Designing a nanobody against a Mesorhizobium DUF982 domain-containing protein

Target, the DUF982 protein or one domain of it: MRSFSSPVYVRTDRLGLCYGVDHVQKAAEQLRKWSKRGPRWHKAMILCQSALEGDPIDPQIIRKAFQAAAKEADMLFPSD

Starting binder, a 112-residue nanobody: EVQLVESGGGLVQAGGSLRLSCVASGIGANLKIMAWYRQPPGNERDWVATIRGGRTQYADSVKGRFTVSRDNAKNTLYLQMNSLEPEDTATYYCWDILRDIWGQGTLVTVSS

Structure prediction before any mutation:
């Protein structure tokens, strides 16, 4: 029950290719790979960790936090 | 409705100490997963510390100087700040992660 309402697309190490992050476990895995760890990264990681340990966190709150962390790290795949 | 109120901020000289409090009130208030953030003047909010259950985590810039603790009986979250530096000057906010609720902030000014 940790699925996002829609994927958040992030950059890969291959130019022009993206990876769809559609649930909390994938989001946590992506966050651990990123070296830019600002305040949005920490918020997203805390929420992911709490949800994975069974706390009842709305996945849409996590999605919003993850998207912000991706933007902060310049990992958000452009949709426009 | 749950509310968070920070207090304990003020002016302190470098090398000094302050203890901030964050009191949670309202029906259903609890302190399960809480964090402290700070916003230096002219900058974005930055993560300071997190407490979840009995586990604590700290930003590298405050490790060894700041300690977060919780008194569940008083619904109060604390941030003990020691060896304060001018770079610690900021408005400090507590955050109820589960409810996504922020307090109003308390200003800490560290002078040389």
């Amino acid at each position: 029950m940790r699925s996002f309402s829609s994927p958040v697309y992030v950059r890969t190490d291959r130019l022009g290719l993206c990876y769809g992050v559609d649930h909390v476990q994938k989001a946590a895995e992506q966050l651990r790979k990123w070296s830019k760890r600002g305040p949005r990264w920490h918020k997203a990681m805390i929420l992911c960790q709490s949800a994975l340990e069974g706390d009842p966190i709305d996945p849409q709150i996590i999605r919003k936090a993850f998207q912000a962390a991706a933007k902060e790290a310049d990992m958000l795949f452009p949709s426009d | 409705e749950v509310q968070l109120v920070e207090s304990g901020g003020g002016l302190v000289q470098a090398g000094g100490s302050l203890r901030l409090s964050c009191v949670a009130s309202g029906i259903g208030a609890n302190l399960k997963i809480m964090a402290w953030y700070r916003q230096p003047p002219g900058n974005e909010r930055d993560w300071v510390a997190t407490i979840r259950g009995g586990r604590t985590q700290y930003a590298d810039s405050v490790k060894g100087r700041f300690t977060v603790s919780r008194d569940n009986a008083k619904n109060t979250l604390y941030l003990q700040m020691n060896s304060l530096e001018p770079e610690d000057t900021a408005t400090y906010y507590c955050w109820d992660i589960l409810r996504d609720i922020w307090g109003q902030g308390t200003l800490v000014t560290v002078s040389s």

The site is a mostly helical surface. It has the nonpolar target residues P39, I46, L47, I57 and I61, the polar H42, Q49 and S50, the basic K43 and the acidic E53 and D55. Of these, D55 and I57 lie in a loop. Numbering runs sequentially along each chain, without an antibody scheme. All structures and effects on binding described here are computed predictions, not laboratory measurements.

After D100K in CDR3, the binder is predicted to hold the target far more loosely than the starting design does. Binder D100 forms a salt bridge with target K43, whereas the lysine variant cannot be placed reliably on the target. Repulsion between the two positive charges is the likely cause, and D100 stays.

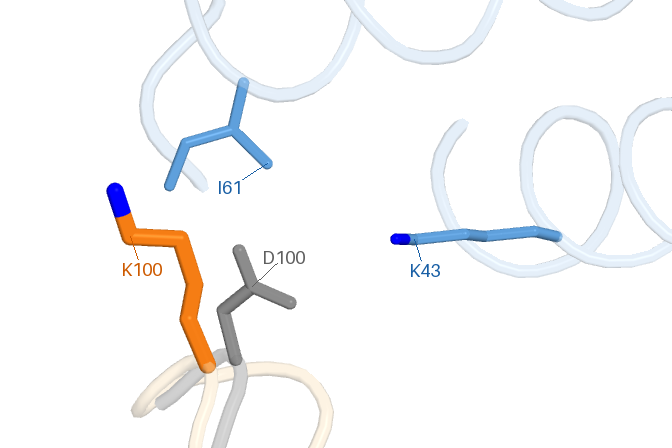
D100K near target K43 and I61, with the old side chain in gray, the new one in orange and target residues in blue. Here and below, any dashes link polar atoms that lie close in one sampled model; the text follows the consensus of the predictions, so the two can differ.

The W95F variant, also in CDR3, is expected to bind better than the starting design. Both rings rest against target K43, so the contacts alone do not explain the gain, though the smaller ring may fit more easily along the lysine's hydrocarbon stem. This becomes the best design so far.

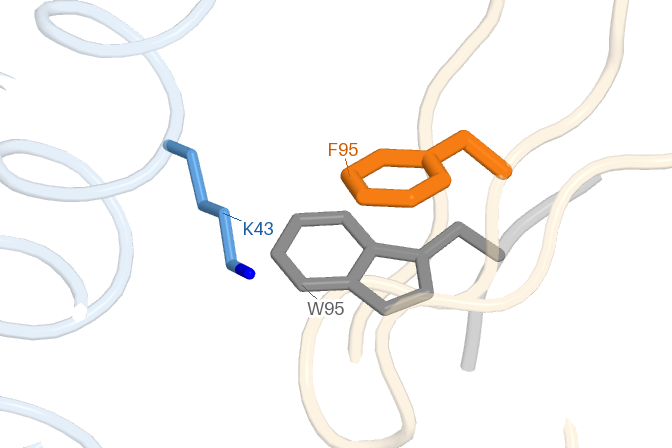
W95F beside target K43.

With F95L+I97L in CDR3, modelled binding comes out about equal to that of the best design so far. Binder L95 only grazes target K43, while L97 keeps the isoleucine's contacts with target I46 and L47 and also reaches K43. One edit may offset the other, but neither is tested alone. The pair is not kept.

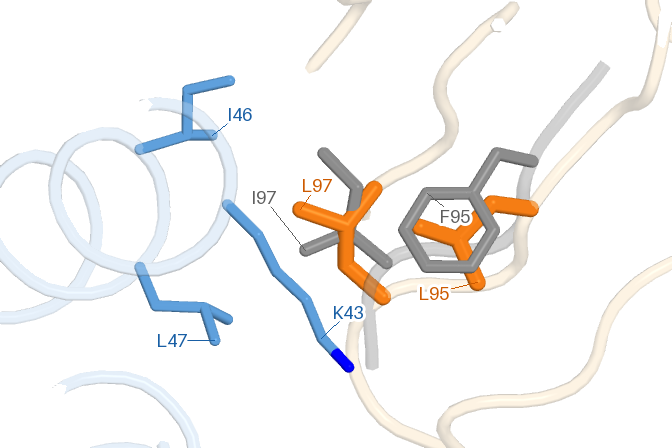
F95L+I97L with target K43, I46 and L47.

The computed outcome of I97V is improved engagement of the target. Valine is one carbon smaller yet still sits against target I46 and L47, and binder R52 gains packing against target Q49. A smaller branched side chain may let the neighboring loops settle closer. The best design so far now carries W95F+I97V.

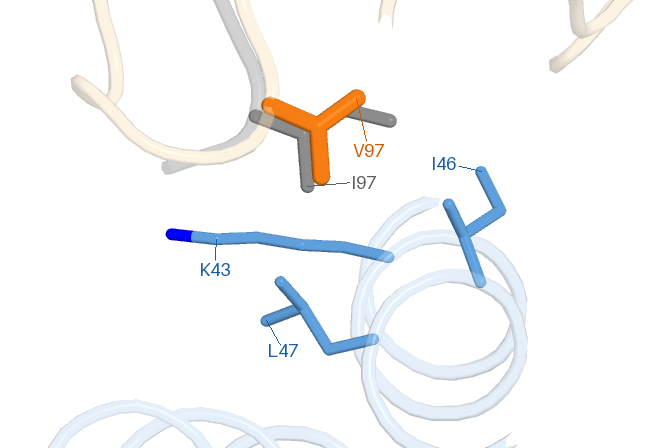
I97V with target K43, I46 and L47.

For V97S, the prediction is a large loss of affinity. Serine only brushes target K43, I46 and L47, and is probably too small and polar to cover this greasy patch. Binder I33 and R52 now touch target I46, R52 moves its hydrogen bond from target Q49 to S50, and binder R55 loses its packing against target E53. Valine stays.

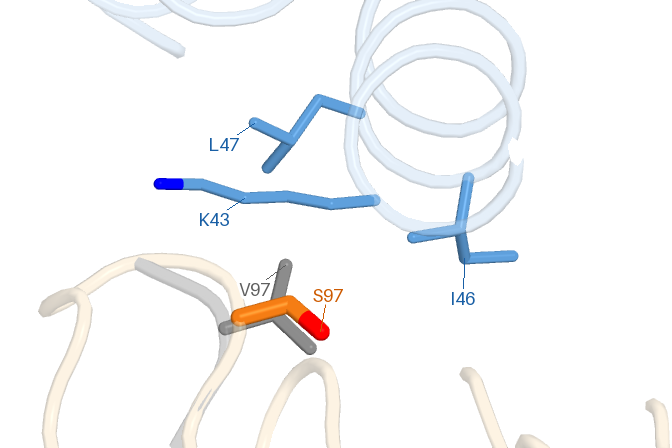
V97S with target K43, I46 and L47.

After R52L in CDR2, predicted affinity is far lower than for the best design so far. Binder R52 lies against target Q49, hydrogen-bonds to it and forms a salt bridge with target E53. A leucine side chain can supply neither polar interaction, which may be why no dependable bound arrangement emerges. The edit is dropped.

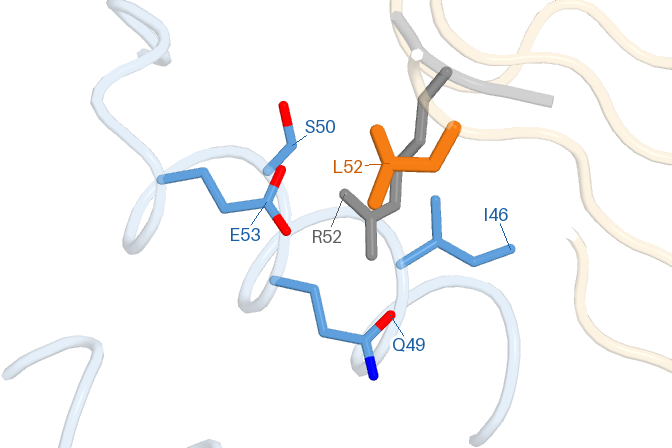
R52L with target I46, Q49, S50 and E53.

After Q57H in CDR2, the binder is modelled as holding on more loosely than the best design so far. Binder Q57 hydrogen-bonds to target Q49, but histidine finds no lasting partner. Binder R52 also loses its contacts with Q49, and binder R55 its packing against target E53, suggesting a disturbance across the loop. Glutamine is retained.

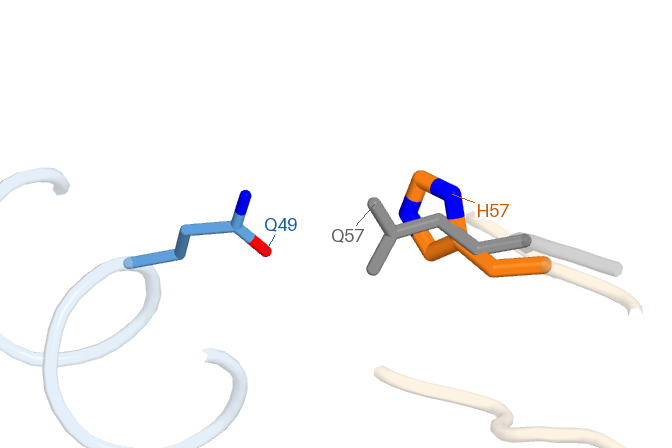
Q57H beside target Q49.

The R52F variant is predicted to bind far worse than the best design so far. The ring lies against target I46, Q49 and S50, but the arginine's hydrogen bond and salt bridge are gone, and binder V97 loses contact with I46. Nonpolar packing appears to be a poor substitute here, and R52 stays.

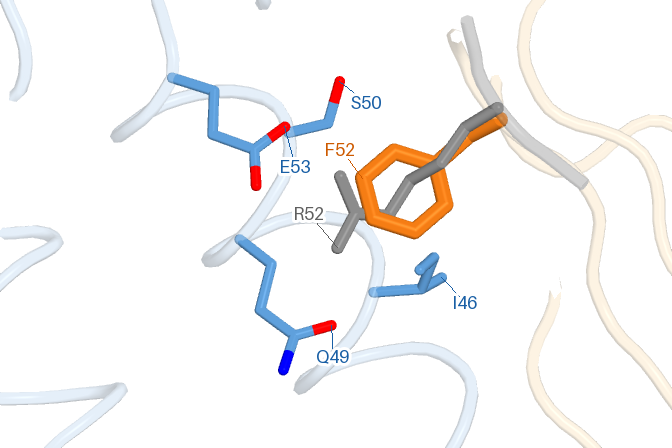
R52F with target I46, Q49, S50 and E53.

With F95W, which restores the starting residue, computed binding comes out far weaker than for the best design so far. Either ring again contacts target K43, leaving the size of the loss unexplained. Phenylalanine is thus favored over tryptophan with either isoleucine or valine at binder position 97, and it is kept.

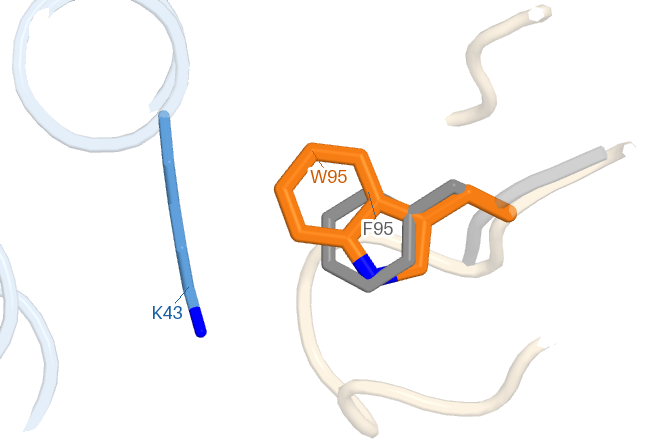
F95W beside target K43.

The expected outcome of R52E is a large loss of target engagement. The arginine's links to target Q49 and E53 give way to a complex with no trustworthy geometry. Glutamate probably repels E53, although the losses with uncharged replacements suggest that removing arginine is costly in itself. The edit is discarded.

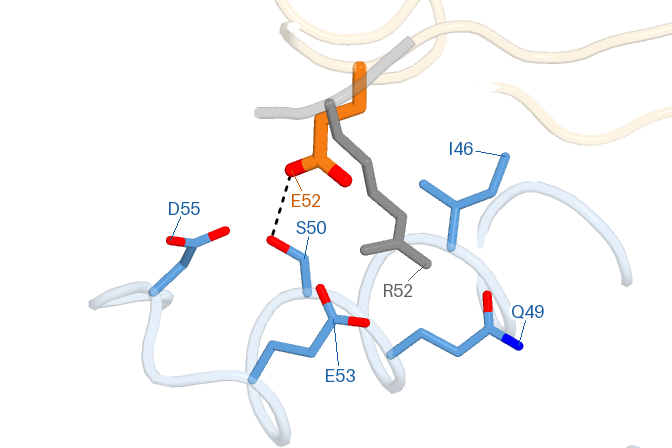
R52E with target I46, Q49, S50, E53 and D55.

For L98T in CDR3, the prediction is a loss of affinity relative to the best design so far. Threonine still meets target I57, but is shorter and more polar than leucine and may cover it less well. Binder R52 also shifts from target Q49 to S50, and binder R55 stops packing against target E53. Leucine stays.

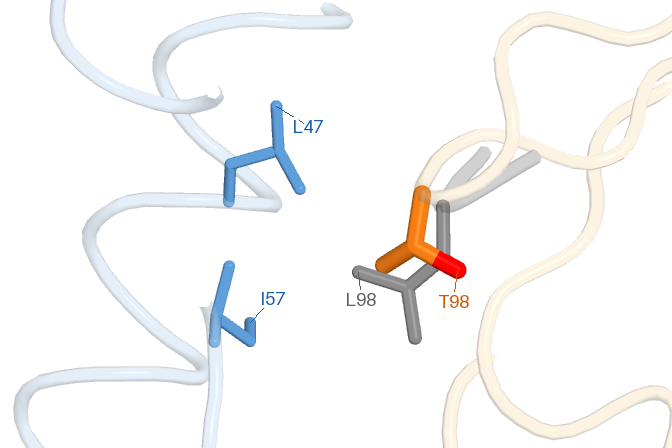
L98T with target L47 and I57.

After R52E+L98V, modelled affinity is far lower than for the best design so far. Binder R52 and L98 previously reached target Q49, E53 and I57, but this variant's placement is too uncertain to assign contacts. Since R52E alone gives a large loss, the result says little about valine. Neither edit is carried forward.

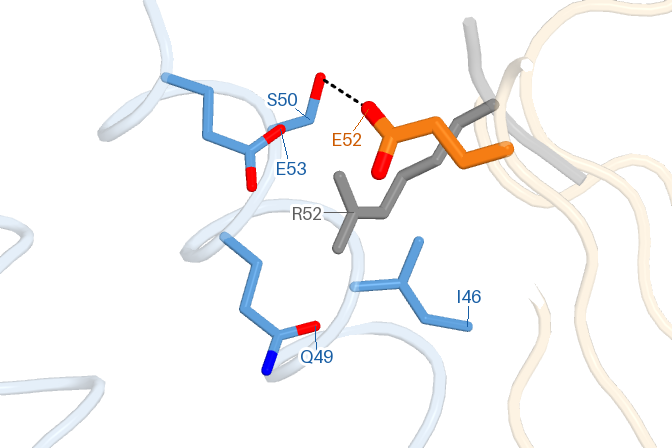
The R52E edit with target I46, Q49, S50 and E53.

After K32R+T50S, in CDR1 and CDR2 respectively, the binder is predicted to grip the target more tightly than the best design so far. Binder K32 has no stable partner, whereas R32 forms a salt bridge with target D55, perhaps helped by arginine's longer reach and broader charged tip. Binder S50 keeps the threonine's contact with target I46. Binder I33, R52 and L98 gain packing against target I57, S50 and I61 respectively, while binder Q57 loses its hydrogen bond to target Q49. Neither edit can be credited separately, and both join W95F+I97V in the best design so far.

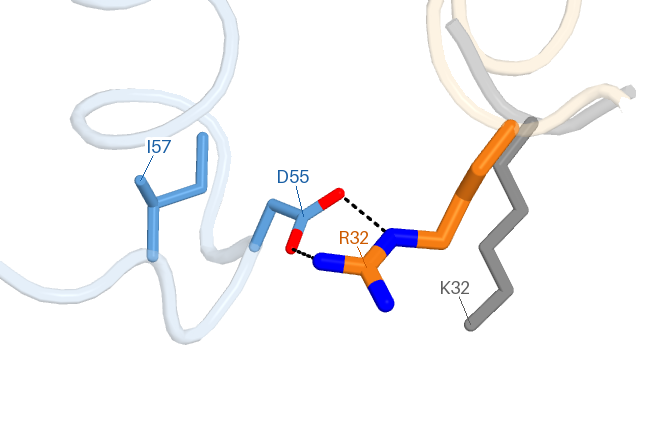
The K32R edit with target D55 and I57.

The I33F variant, in CDR1, is expected to bind far worse than this updated design. Binder I33 nestles against target I57, but with phenylalanine no convincing binding position is found. The rigid ring may be too bulky for the space beside the target loop, and isoleucine is retained.

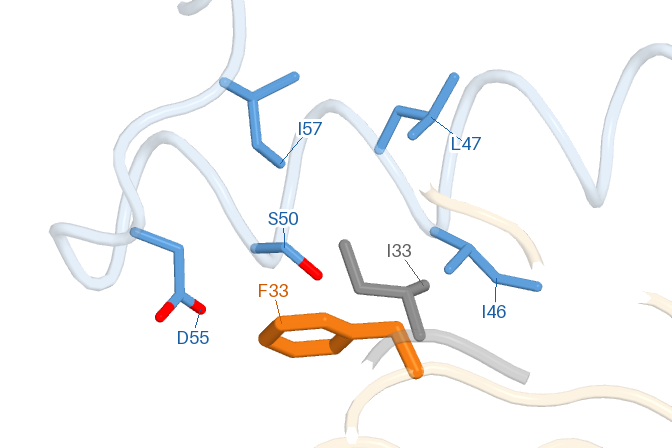
I33F with target I46, L47, S50, D55 and I57.

With L98F, predicted binding comes out far weaker than for the best design so far. Leucine touches both target I57 and I61, while phenylalanine keeps only I57, and binder I33 loses its own contact with that residue. Together with L98T, this suggests that the position depends on shape as well as nonpolar character. Leucine stays.

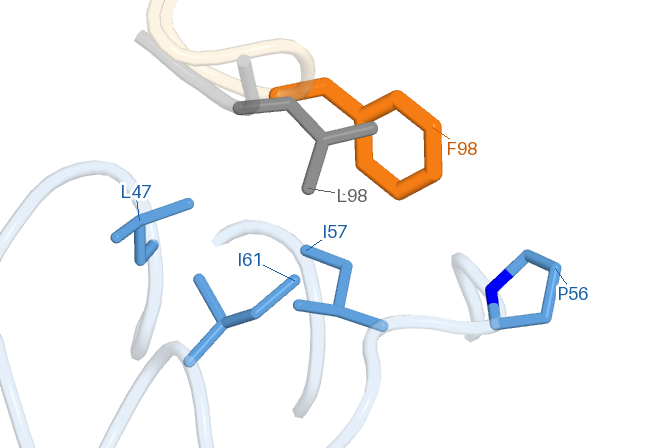
L98F with target L47, P56, I57 and I61.

The computed outcome of R52N is weaker engagement than in the best design so far. Asparagine hydrogen-bonds to target S50 but gives up the arginine's contacts with target Q49 and E53. Packing of binder I33 against target I57 and of binder R55 against E53 also disappears. A short, neutral polar group seems unable to replace arginine's reach and charge, and the edit is dropped.

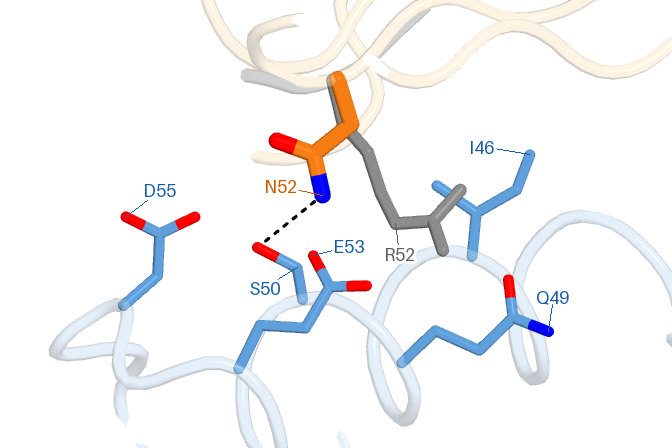
R52N with target I46, Q49, S50, E53 and D55.

The best design overall is K32R+T50S+W95F+I97V. It is predicted to bind far better than the starting nanobody, and its interface is modelled with confidence.

Final sequence: EVQLVESGGGLVQAGGSLRLSCVASGIGANLRIMAWYRQPPGNERDWVASIRGGRTQYADSVKGRFTVSRDNAKNTLYLQMNSLEPEDTATYYCFDVLRDIWGQGTLVTVSS

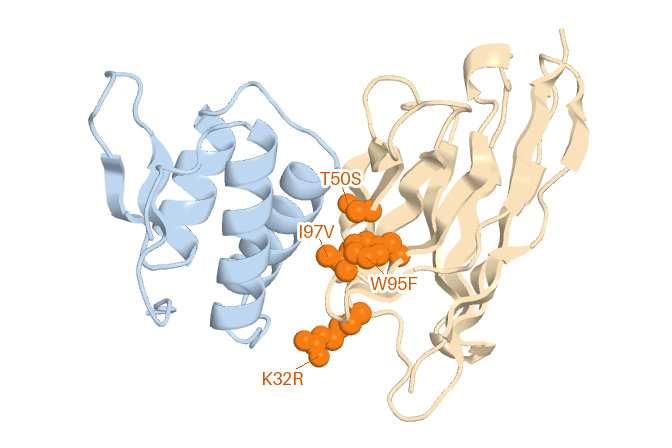
The whole final complex, with the target in pale blue, the binder in pale orange and the side chains that differ from the start as orange spheres.

Against this target, the predictions favor complementary charges around a nonpolar center. Arginine at binder position 52 pairs with target E53 and hydrogen-bonds to Q49, and it outperforms every replacement tried. Aspartate at binder position 100 pairs with target K43. Arginine at binder position 32 reaches target D55 and is favored in combination with serine at binder position 50. Binder R55 adds a salt bridge to E53, and framework residues Y37 and W47 contact target P39 and H42, though no variant tests these three.

In the center, the predictions favor modestly sized nonpolar side chains: binder F95 against target K43, V97 against target I46 and L47, I33 against target I57, and L98 against target I57 and I61. They disfavor reversing the binder's charge at 52 or 100, small polar residues at 97 or 98, histidine at 57, tryptophan at 95, and phenylalanine at 33 or 98.